# Varying a minibinder against a short subunit dehydrogenase

The binder covers a broad, largely hydrophobic surface on a short subunit dehydrogenase from Pseudomonadota: an exposed strand edge with helices on either side and charged residues around the rim. The target sequence may represent just one domain of the protein.

Target: MSINGKVVLVTGAGQGIGRGIALRLARDGADIALVDLNDDKIKLVAEEVKALGRRAITIKADISVREEVFAAVNEAEKQLGGFDVIVNNAGISQTKNLLSVTSRK

Starting binder, 87 residues: DEAMRRWREQSDRLLEAMKEIPRDETPILVGAQVDDEGGRKLTIVKIVLEKGKVVSREEEEIDVDSDEEDIAELIADITQLFLISPQ

This is the structural model for those sequences.
């Protein structure tokens, strides 16, 4: 698989589409940096990635906040030795997504 | 669409952060957004950076009528296709 041995950062990785992307790419041989607002959810996903035999790190970040985006990218670079791909997953556009976006600094 | 605009802004912030990483290799940003309540269209963006500069930007829309698991598999497949050398 072309992803084998690559390092991938996935946003929105705690549930839904993002979790699915992370697990599929890990199954195909990628190490994963899991980024989400929900730290508990990405810690669960990280354990699933590790059970597949790959490295995983978790980064709690609000990607609507510039400083948190930069910190997340730098942490992934530092802990996994770099990354080859960022998958910016926004998930599915829904009415309730608007409520989660309004909690900005 | 508001969700699309926010997703593009998030992608731009990620690109800015990627530009700050010193490396010889060309990292790829893959953007994925499902439009309209109910998952009707998937927008996929490929952005290729070289030495801190965007050298390629491609965007496609794909009609989807699938659940989240199938859409995740599709995005993962497309991501892997983007990594196959240049075509």
């Amino acid at each position: 698989m072309s992803i084998n041995g690559k390092v991938v950062l996935v946003t929105g990785a705690g549930q839904g589409i993002g979790r699915g992307i992370a697990l599929r790419l890990a199954r195909d041989g990628a190490d994963i940096a899991l980024v989400d607002l929900n730290d508990d959810k990405i810690k669960l996903v990280a354990e699933e990635v590790k059970a597949l035999g790959r490295r995983a790190i978790t980064i709690k970040a609000d990607i609507s906040v510039r400083e948190e985006v930069f910190a997340a990218v730098n942490e992934a670079e530092k802990q996994l030795g770099g990354f080859d791909v960022i998958v910016n997953n926004a998930g599915i556009s829904q009415t309730k997504n608007l409520l989660s976006v309004t909690s900005r600094k | 669409d508001e969700a699309m605009r926010r997703w593009r802004e998030q992608s731009d912030r990620l690109l800015e952060a990627m530009k700050e990483i010193p490396r010889d290799e060309t990292p790829i940003l893959v953007g994925a957004q499902v439009d309209d309540e109910g998952g009707r269209k998937l927008t996929i963006v490929k952005i290729v950076l070289e030495k801190g500069k965007v050298v390629s930007r491609e965007e496609e829309e794909i009609d989807v009528d699938s659940d989240e698991e199938d859409i995740a598999e599709l995005i993962a497949d497309i991501t892997q296709l983007f990594l196959i050398s240049p075509q």

All structures and binding changes described here come from a computational model, not from experimental observation.

The binder's first strand pairs with the target backbone from Asp84 to Ser93. Its first helix lies against target Val69, Phe70 and Val73, and its second against target Ile17, Ile21, Arg24 and Leu25. Each mutant is made from the best design so far and compared with it. Residues belong to the binder unless identified as the target's.

## Leu14→Val + Glu73→Gln + Thr79→Phe

The model says these substitutions greatly weaken the interface. Leu14, in the first helix, rests against target Val69, Ile86 and Asn88. In the second helix, Glu73 forms salt bridges with target Arg24 and Arg27, while Thr79 only grazes target Val85 and Val87. The mutant cannot be placed reliably, so its contacts are unknown. Shorter hydrophobic reach, lost charge or added bulk could each be responsible.

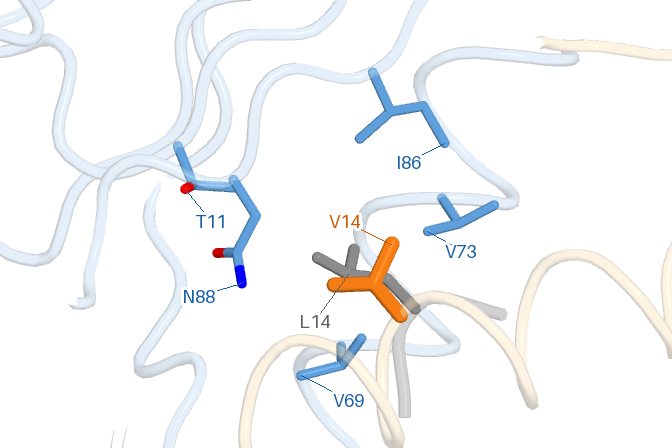
Leu14→Val near target Val69, Ile86 and Asn88, with the old side chain gray, the new one orange and target residues blue. Throughout, dashed lines are the polar contacts of just the one model drawn; the description keeps to bonds found in a majority of the models.

## Asp1→Ser + Arg6→Lys + Gln80→Arg

The predicted effect on binding is neutral. Positions 1 and 6 have little contact with the target before or after. In the second helix, arginine trades Gln80's hydrogen bond to target Asp28 for a salt bridge, but loses contact with target Ser2 and Leu25 and approaches the positive target Arg24. Attraction and repulsion may cancel.

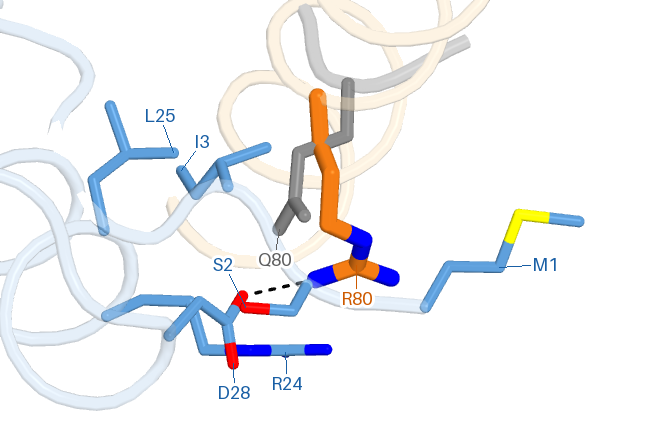
Gln80→Arg with target Ile3, Arg24 and Asp28.

## Glu20→Asp + Leu29→Val + Val30→Glu

With these substitutions applied, binding is expected to fall sharply. Asp20 keeps Glu20's contact with target Phe70 and adds a salt bridge to target Arg66, but the binder shifts. Val29 takes over the backbone pairing with target Ile86 and Asn88 that belonged to Val30. Glu30 hydrogen-bonds to target Asn88, while Trp7 and Ser11 lose their bonds to it. The strand may slip to keep the new charge away from target Val87, although this mutant does not isolate the cause.

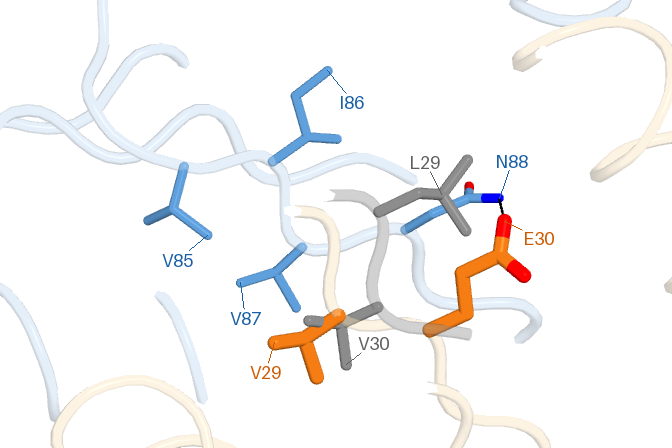
Leu29→Val + Val30→Glu beside target Ile86, Val87 and Asn88, with the old binder laid onto the new pose.

## Arg23→Lys

Introduced into the best design so far, this substitution produces no net change in predicted binding. Arg23, in the loop after the first helix, makes a salt bridge with target Glu77 and a hydrogen bond to the backbone of target Phe83. Lysine holds no lasting contact. These peripheral interactions seem to contribute little, perhaps because water competes for them.

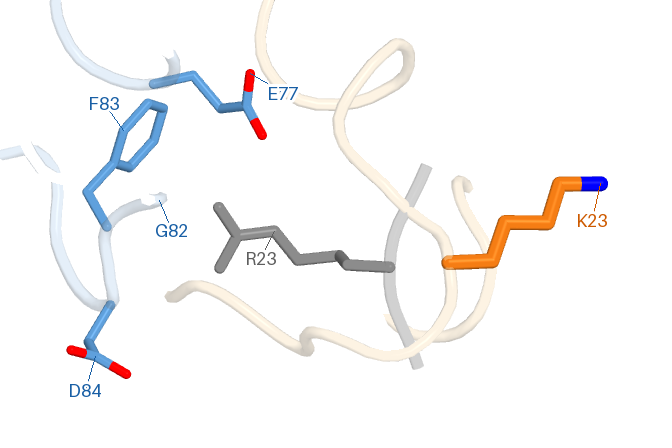
Arg23→Lys near target Glu77 and Phe83.

## Trp7→Phe

Computed binding improves, and this mutant becomes the best design so far. Trp7, in the first helix, leans on target Ala90 and hydrogen-bonds to the backbone of target Asn88. Phenylalanine keeps only the Ala90 contact, and Val30 loses touch with target Val87. The smaller ring may fit more comfortably, but the contacts alone do not explain the gain.

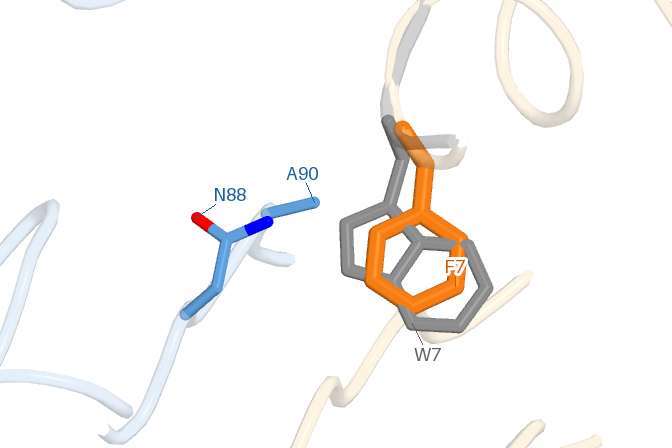
Trp7→Phe beside target Asn88 and Ala90.

## Arg13→Leu + Asp35→Thr + Glu37→Asp

Predicted affinity improves, and all three substitutions are carried forward alongside Phe7. Leu13 gives up arginine's hydrogen bond to the backbone of target Ile63 but still meets target Ser64, Arg66 and Val69. Removing a positive charge beside target Arg66 plausibly helps.

At the strand's end, Thr35 makes only glancing contact, like the aspartate before it, and Asp37 touches target Thr95 without Glu37's hydrogen bond. Gln33 and Asp36 gain bonds to the backbone of target Gly91 and Thr95, respectively, and Val30 regains target Val87. Extended strand pairing could also matter, so no single substitution can take the credit.

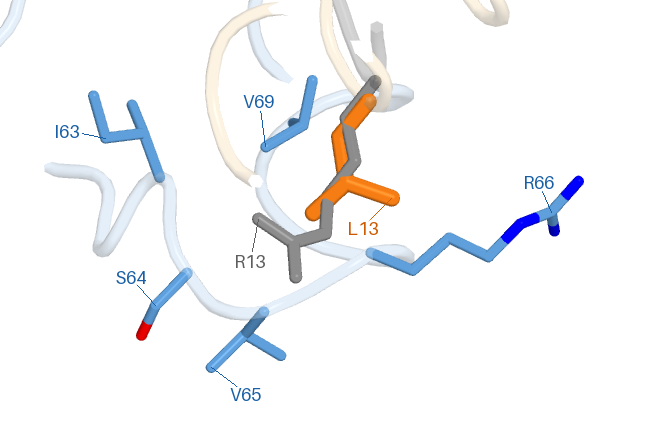
Arg13→Leu with target Ser64, Arg66 and Val69.

## Gln33→Asn

The model says this substitution leaves the interface about as strong as before. The shorter amide still touches target Ala90 but loses the hydrogen bond to the backbone of target Gly91. That newly acquired bond therefore appears dispensable.

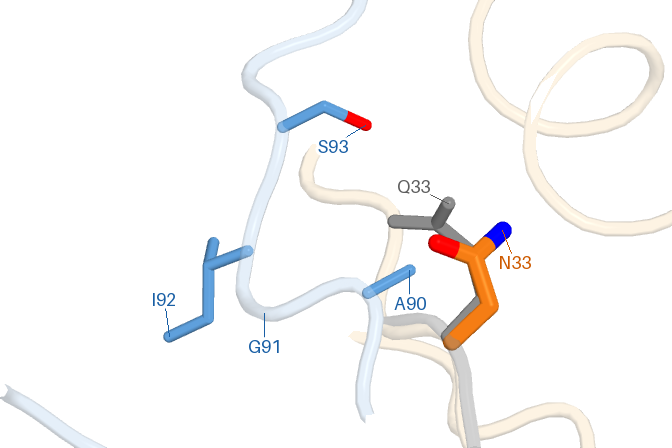
Gln33→Asn beside target Ala90 and Gly91.

## Pro27→Val + Leu29→Phe + Gln80→Glu

The predicted effect on binding is unfavorable. Pro27, just before the strand, nestles against target Phe83, Asp84 and Val85, whereas valine reaches only Phe83. Phe29 adds contact with target Asn88, but Leu14 loses target Ile86. Glu80 gains a salt bridge to target Arg24 while sitting near the like charge of target Asp28. Farther along, Asp36 loses its backbone pairing, so the loss may partly reflect a loosened strand.

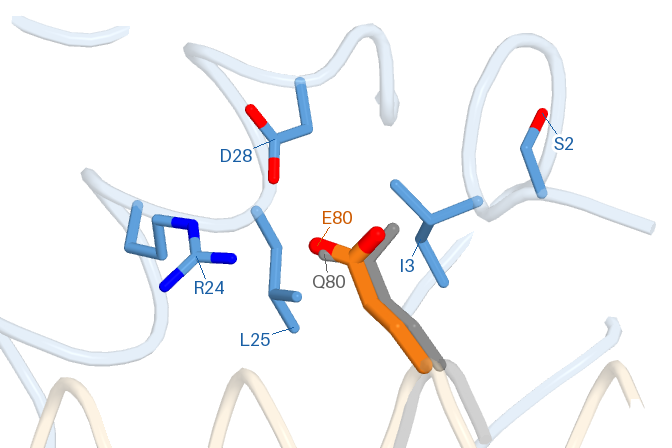
Gln80→Glu with target Arg24, Leu25 and Asp28.

## Glu25→Arg

With this substitution applied, binding is presumably maintained, according to the model. Reversing the charge in this loop turns a repulsion with target Asp84 into a salt bridge, while Pro27 loses target Phe83 and Val30 loses target Val87. Those losses may offset the bridge, or an exposed charge pair may simply be worth little.

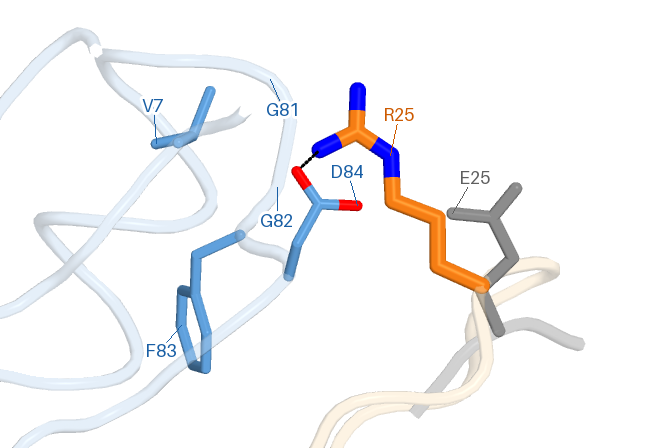
Glu25→Arg near target Phe83 and Asp84.

## Ala32→His

Introduced into the best design so far, this substitution produces a large loss in predicted binding. Ala32 pairs its backbone with target Asn88 and Ala90. Histidine preserves that pairing, reaches target Ile17 and hydrogen-bonds to target Asn89, while Val30 loses target Val87. The added contacts probably come from crowding a polar ring into a space suited to a methyl group.

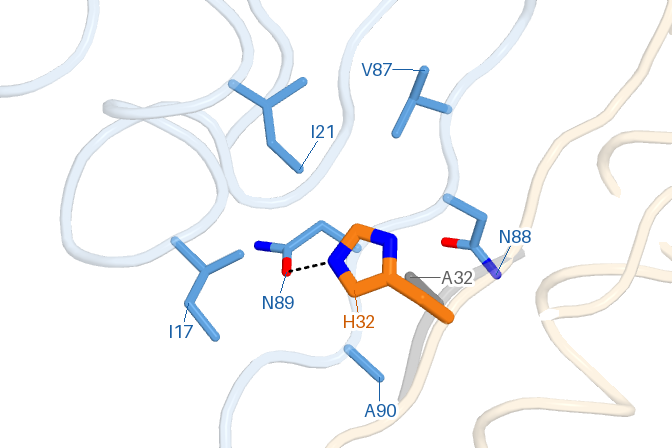
Ala32→His among target Ile17, Asn88, Asn89 and Ala90.

## Asp77→His

Computed binding holds steady. Asp77, in the second helix, forms a salt bridge with target Arg24, whereas histidine makes no persistent contact. Glu73 also pairs with that arginine, which may make the bridge from Asp77 redundant.

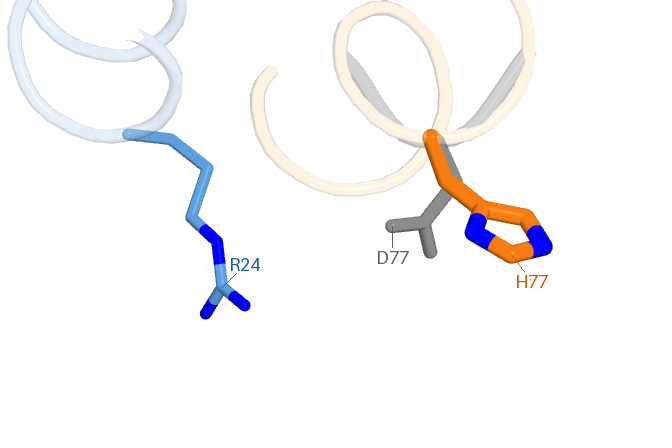
Asp77→His near target Arg24.

## Val30→Asp

Predicted affinity drops steeply. Aspartate keeps valine's backbone bonds to target Ile86 and Asn88 and still lies against target Val87. The likely cost is stripping water from a carboxylate in hydrophobic surroundings with no countercharge. This also supports suspicion of Glu30 in the earlier mutant.

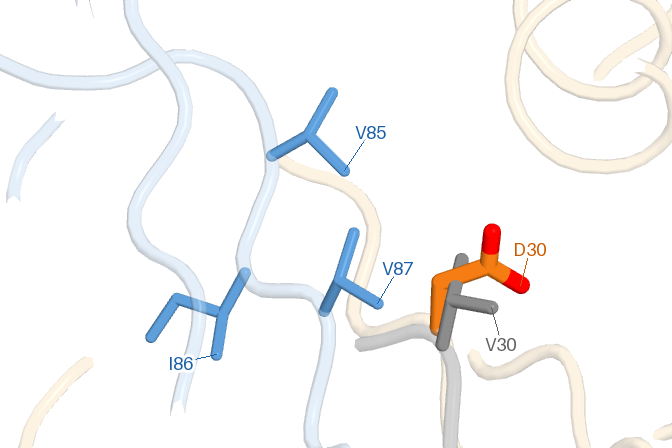
Val30→Asp beside target Val85, Ile86 and Val87.

## Leu29→Phe + Gln80→Glu + Leu83→Val

The model says these substitutions leave binding strength essentially intact. Phe29 again reaches target Asn88 as Leu14 loses target Ile86, and Glu80 again sits between target Arg24 and Asp28. Val83 only brushes target Ile3 and Val85, where leucine made fuller contact. Since Phe29 and Glu80 are tolerated here, Pro27→Val becomes the likelier cause of the earlier loss, unless Val83 compensates for them.

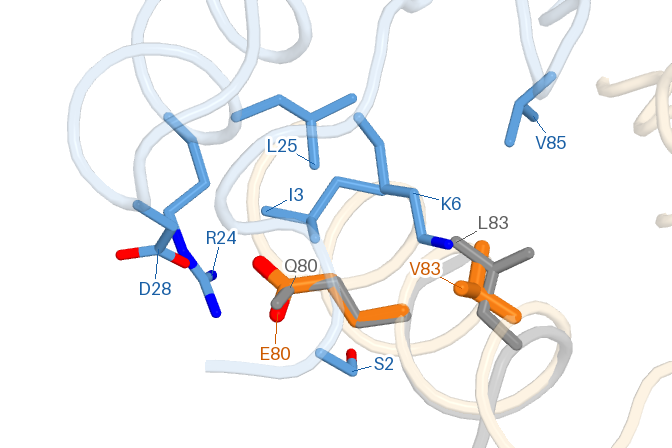
Gln80→Glu + Leu83→Val with target Ile3, Arg24, Asp28 and Val85.

## Val30→Phe + Glu73→Arg + Ile84→Val

The predicted effect on binding is strongly unfavorable. Phe30 retains the backbone pairing but contacts target Val85 instead of Val87. Arg73 forfeits the salt bridges to target Arg24 and Arg27 and puts a positive charge beside the former. Position 84 moves its contact from target Ser2 to Met1. Crowding and repulsion are both plausible causes and cannot be separated here.

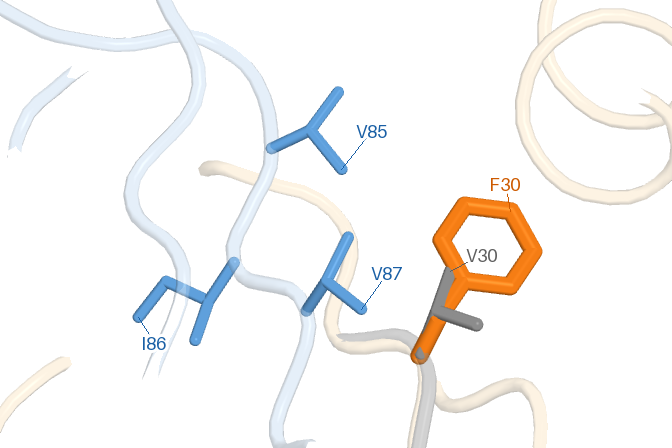
Val30→Phe beside target Val85, Ile86 and Val87.

## Ile21→Leu

With this substitution applied, binding is expected to stay about the same. This loop position keeps its contact with target Val73 and exchanges target Phe83 for Glu77. The site seems to accept either shape of aliphatic side chain.

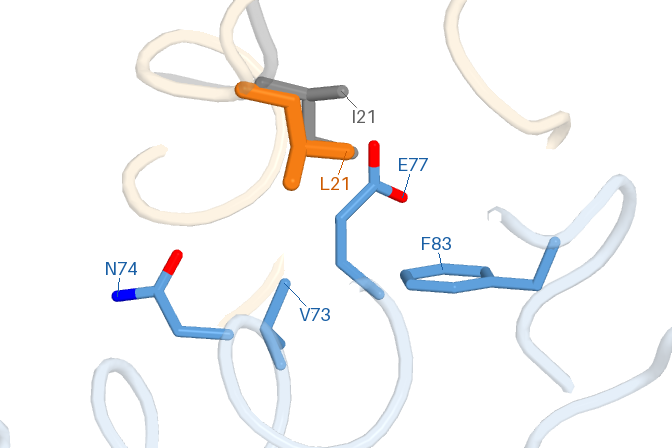
Ile21→Leu with target Val73, Glu77 and Phe83.

## Val34→Phe

Introduced into the best design so far, this substitution produces a large loss in modelled binding. Val34 sits against target Ile92 and pairs its backbone with target Gly91 and Ser93. Phenylalanine additionally reaches target Ile17, but those backbone bonds disappear and Phe7 loses target Ala90. The ring probably pries the strands apart.

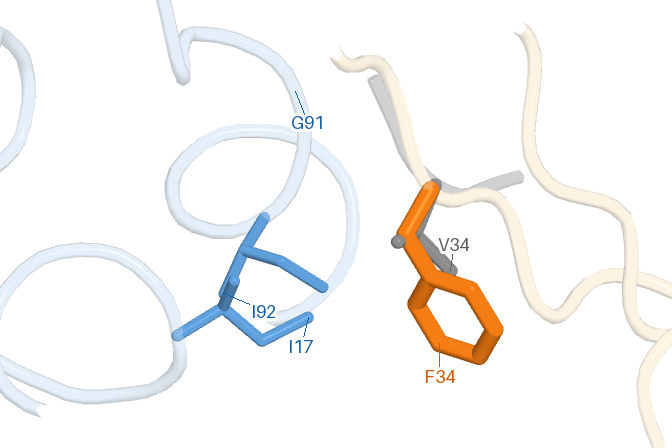
Val34→Phe near target Ile17, Gly91 and Ile92.

## Val30→Ala

Computed binding holds steady. Alanine gives up the contact with target Val87 but preserves the backbone pairing with target Ile86 and Asn88. Taken with the aspartate, glutamate and phenylalanine mutants, this suggests that the position needs to be small and nonpolar more than it needs to touch the target.

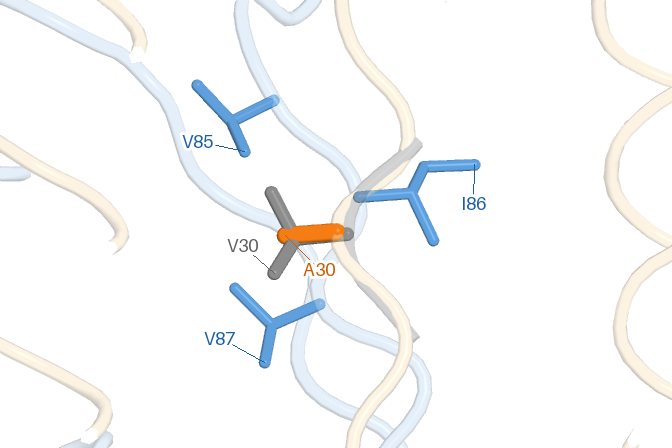
Val30→Ala beside target Val85, Ile86 and Val87.

## Gly31→Thr + Val34→Tyr + Glu68→Trp

Predicted affinity is reduced. Thr31, like glycine, only skims target Asn88. Tyr34 reaches target Ile17, and its backbone pairs with target Ala90 and Ile92 instead of Gly91 and Ser93. In the second helix, Trp68 loses Glu68's contacts with target Ile17 and Ile92. The altered pairing fits the idea that a ring at position 34 disturbs the strand, though the other substitutions may contribute.

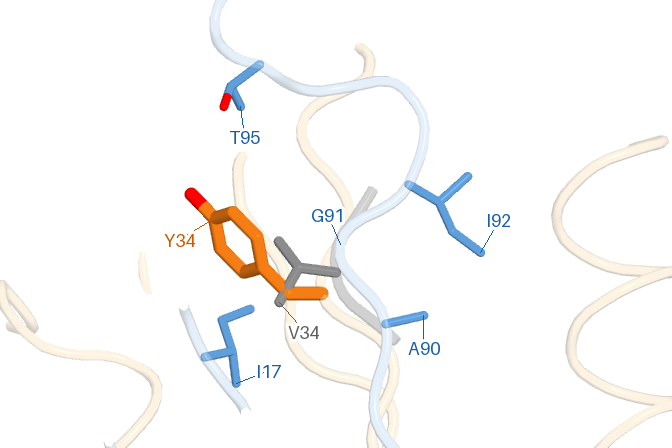
Val34→Tyr with target Ile17, Ala90 and Ile92.

## Arg23→Lys + Asp36→Leu + Asp37→Glu

The model says these substitutions weaken the interface. Lys23 again loses the salt bridge to target Glu77, which was tolerated on its own. Leu36 touches target Ile92 but gives up Asp36's backbone pairing with target Ser93 and Thr95, and Glu37 lets go of target Thr95. Fraying at the strand's end is the likelier explanation.

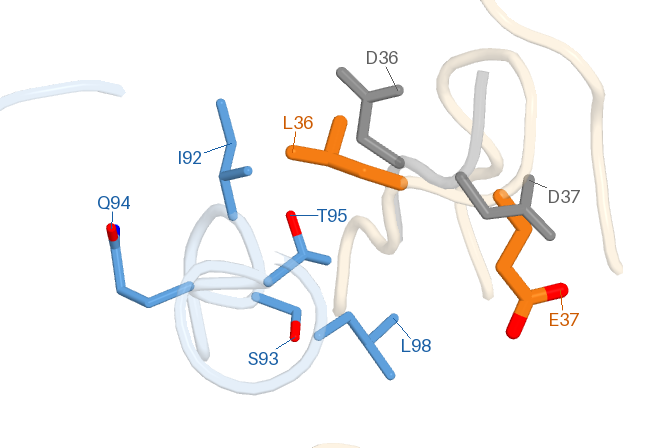
Asp36→Leu + Asp37→Glu near target Ile92, Ser93 and Thr95.

## The final design and what the target wants

The best design overall carries Trp7→Phe + Arg13→Leu + Asp35→Thr + Glu37→Asp. It is predicted to bind better than the starting design, and its interface is modelled with confidence.

Final binder: DEAMRRFREQSDLLLEAMKEIPRDETPILVGAQVTDDGGRKLTIVKIVLEKGKVVSREEEEIDVDSDEEDIAELIADITQLFLISPQ

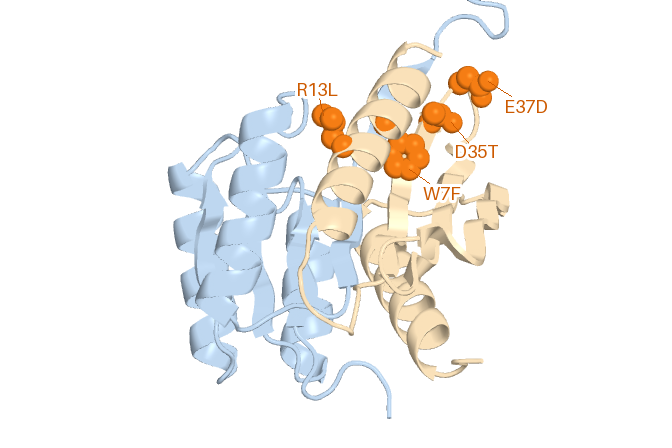
The final complex, with the target pale blue, the binder pale orange and side chains that differ from the start as orange spheres.

Above all, the predictions favor continuous backbone pairing from binder Ile28 to Asp36 along the target strand edge from Asp84 to Thr95. They favor compact, nonpolar side chains there: valine or alanine at 30, alanine at 32 and valine at 34. Avoid acids at 30 and rings at all three positions, even when they add contacts. Less directly, the results support keeping Pro27 and Asp36 at either end.

In the first helix, the predictions favor phenylalanine over tryptophan at 7, against target Ala90. Leu13, beside target Arg66, is favored as part of a group with Thr35 and Asp37. Leu14, against target Val69 and Ile86, and Glu73, facing target Arg24 and Arg27, are also worth keeping, though they were changed only in combination.

Positions 21, 23, 25, 33, 77 and 80 tolerate substitution, and adding or removing a salt bridge at the rim generally leaves predicted binding about the same. The predictions favor preserving the close fit of the paired strands over gaining more contacts.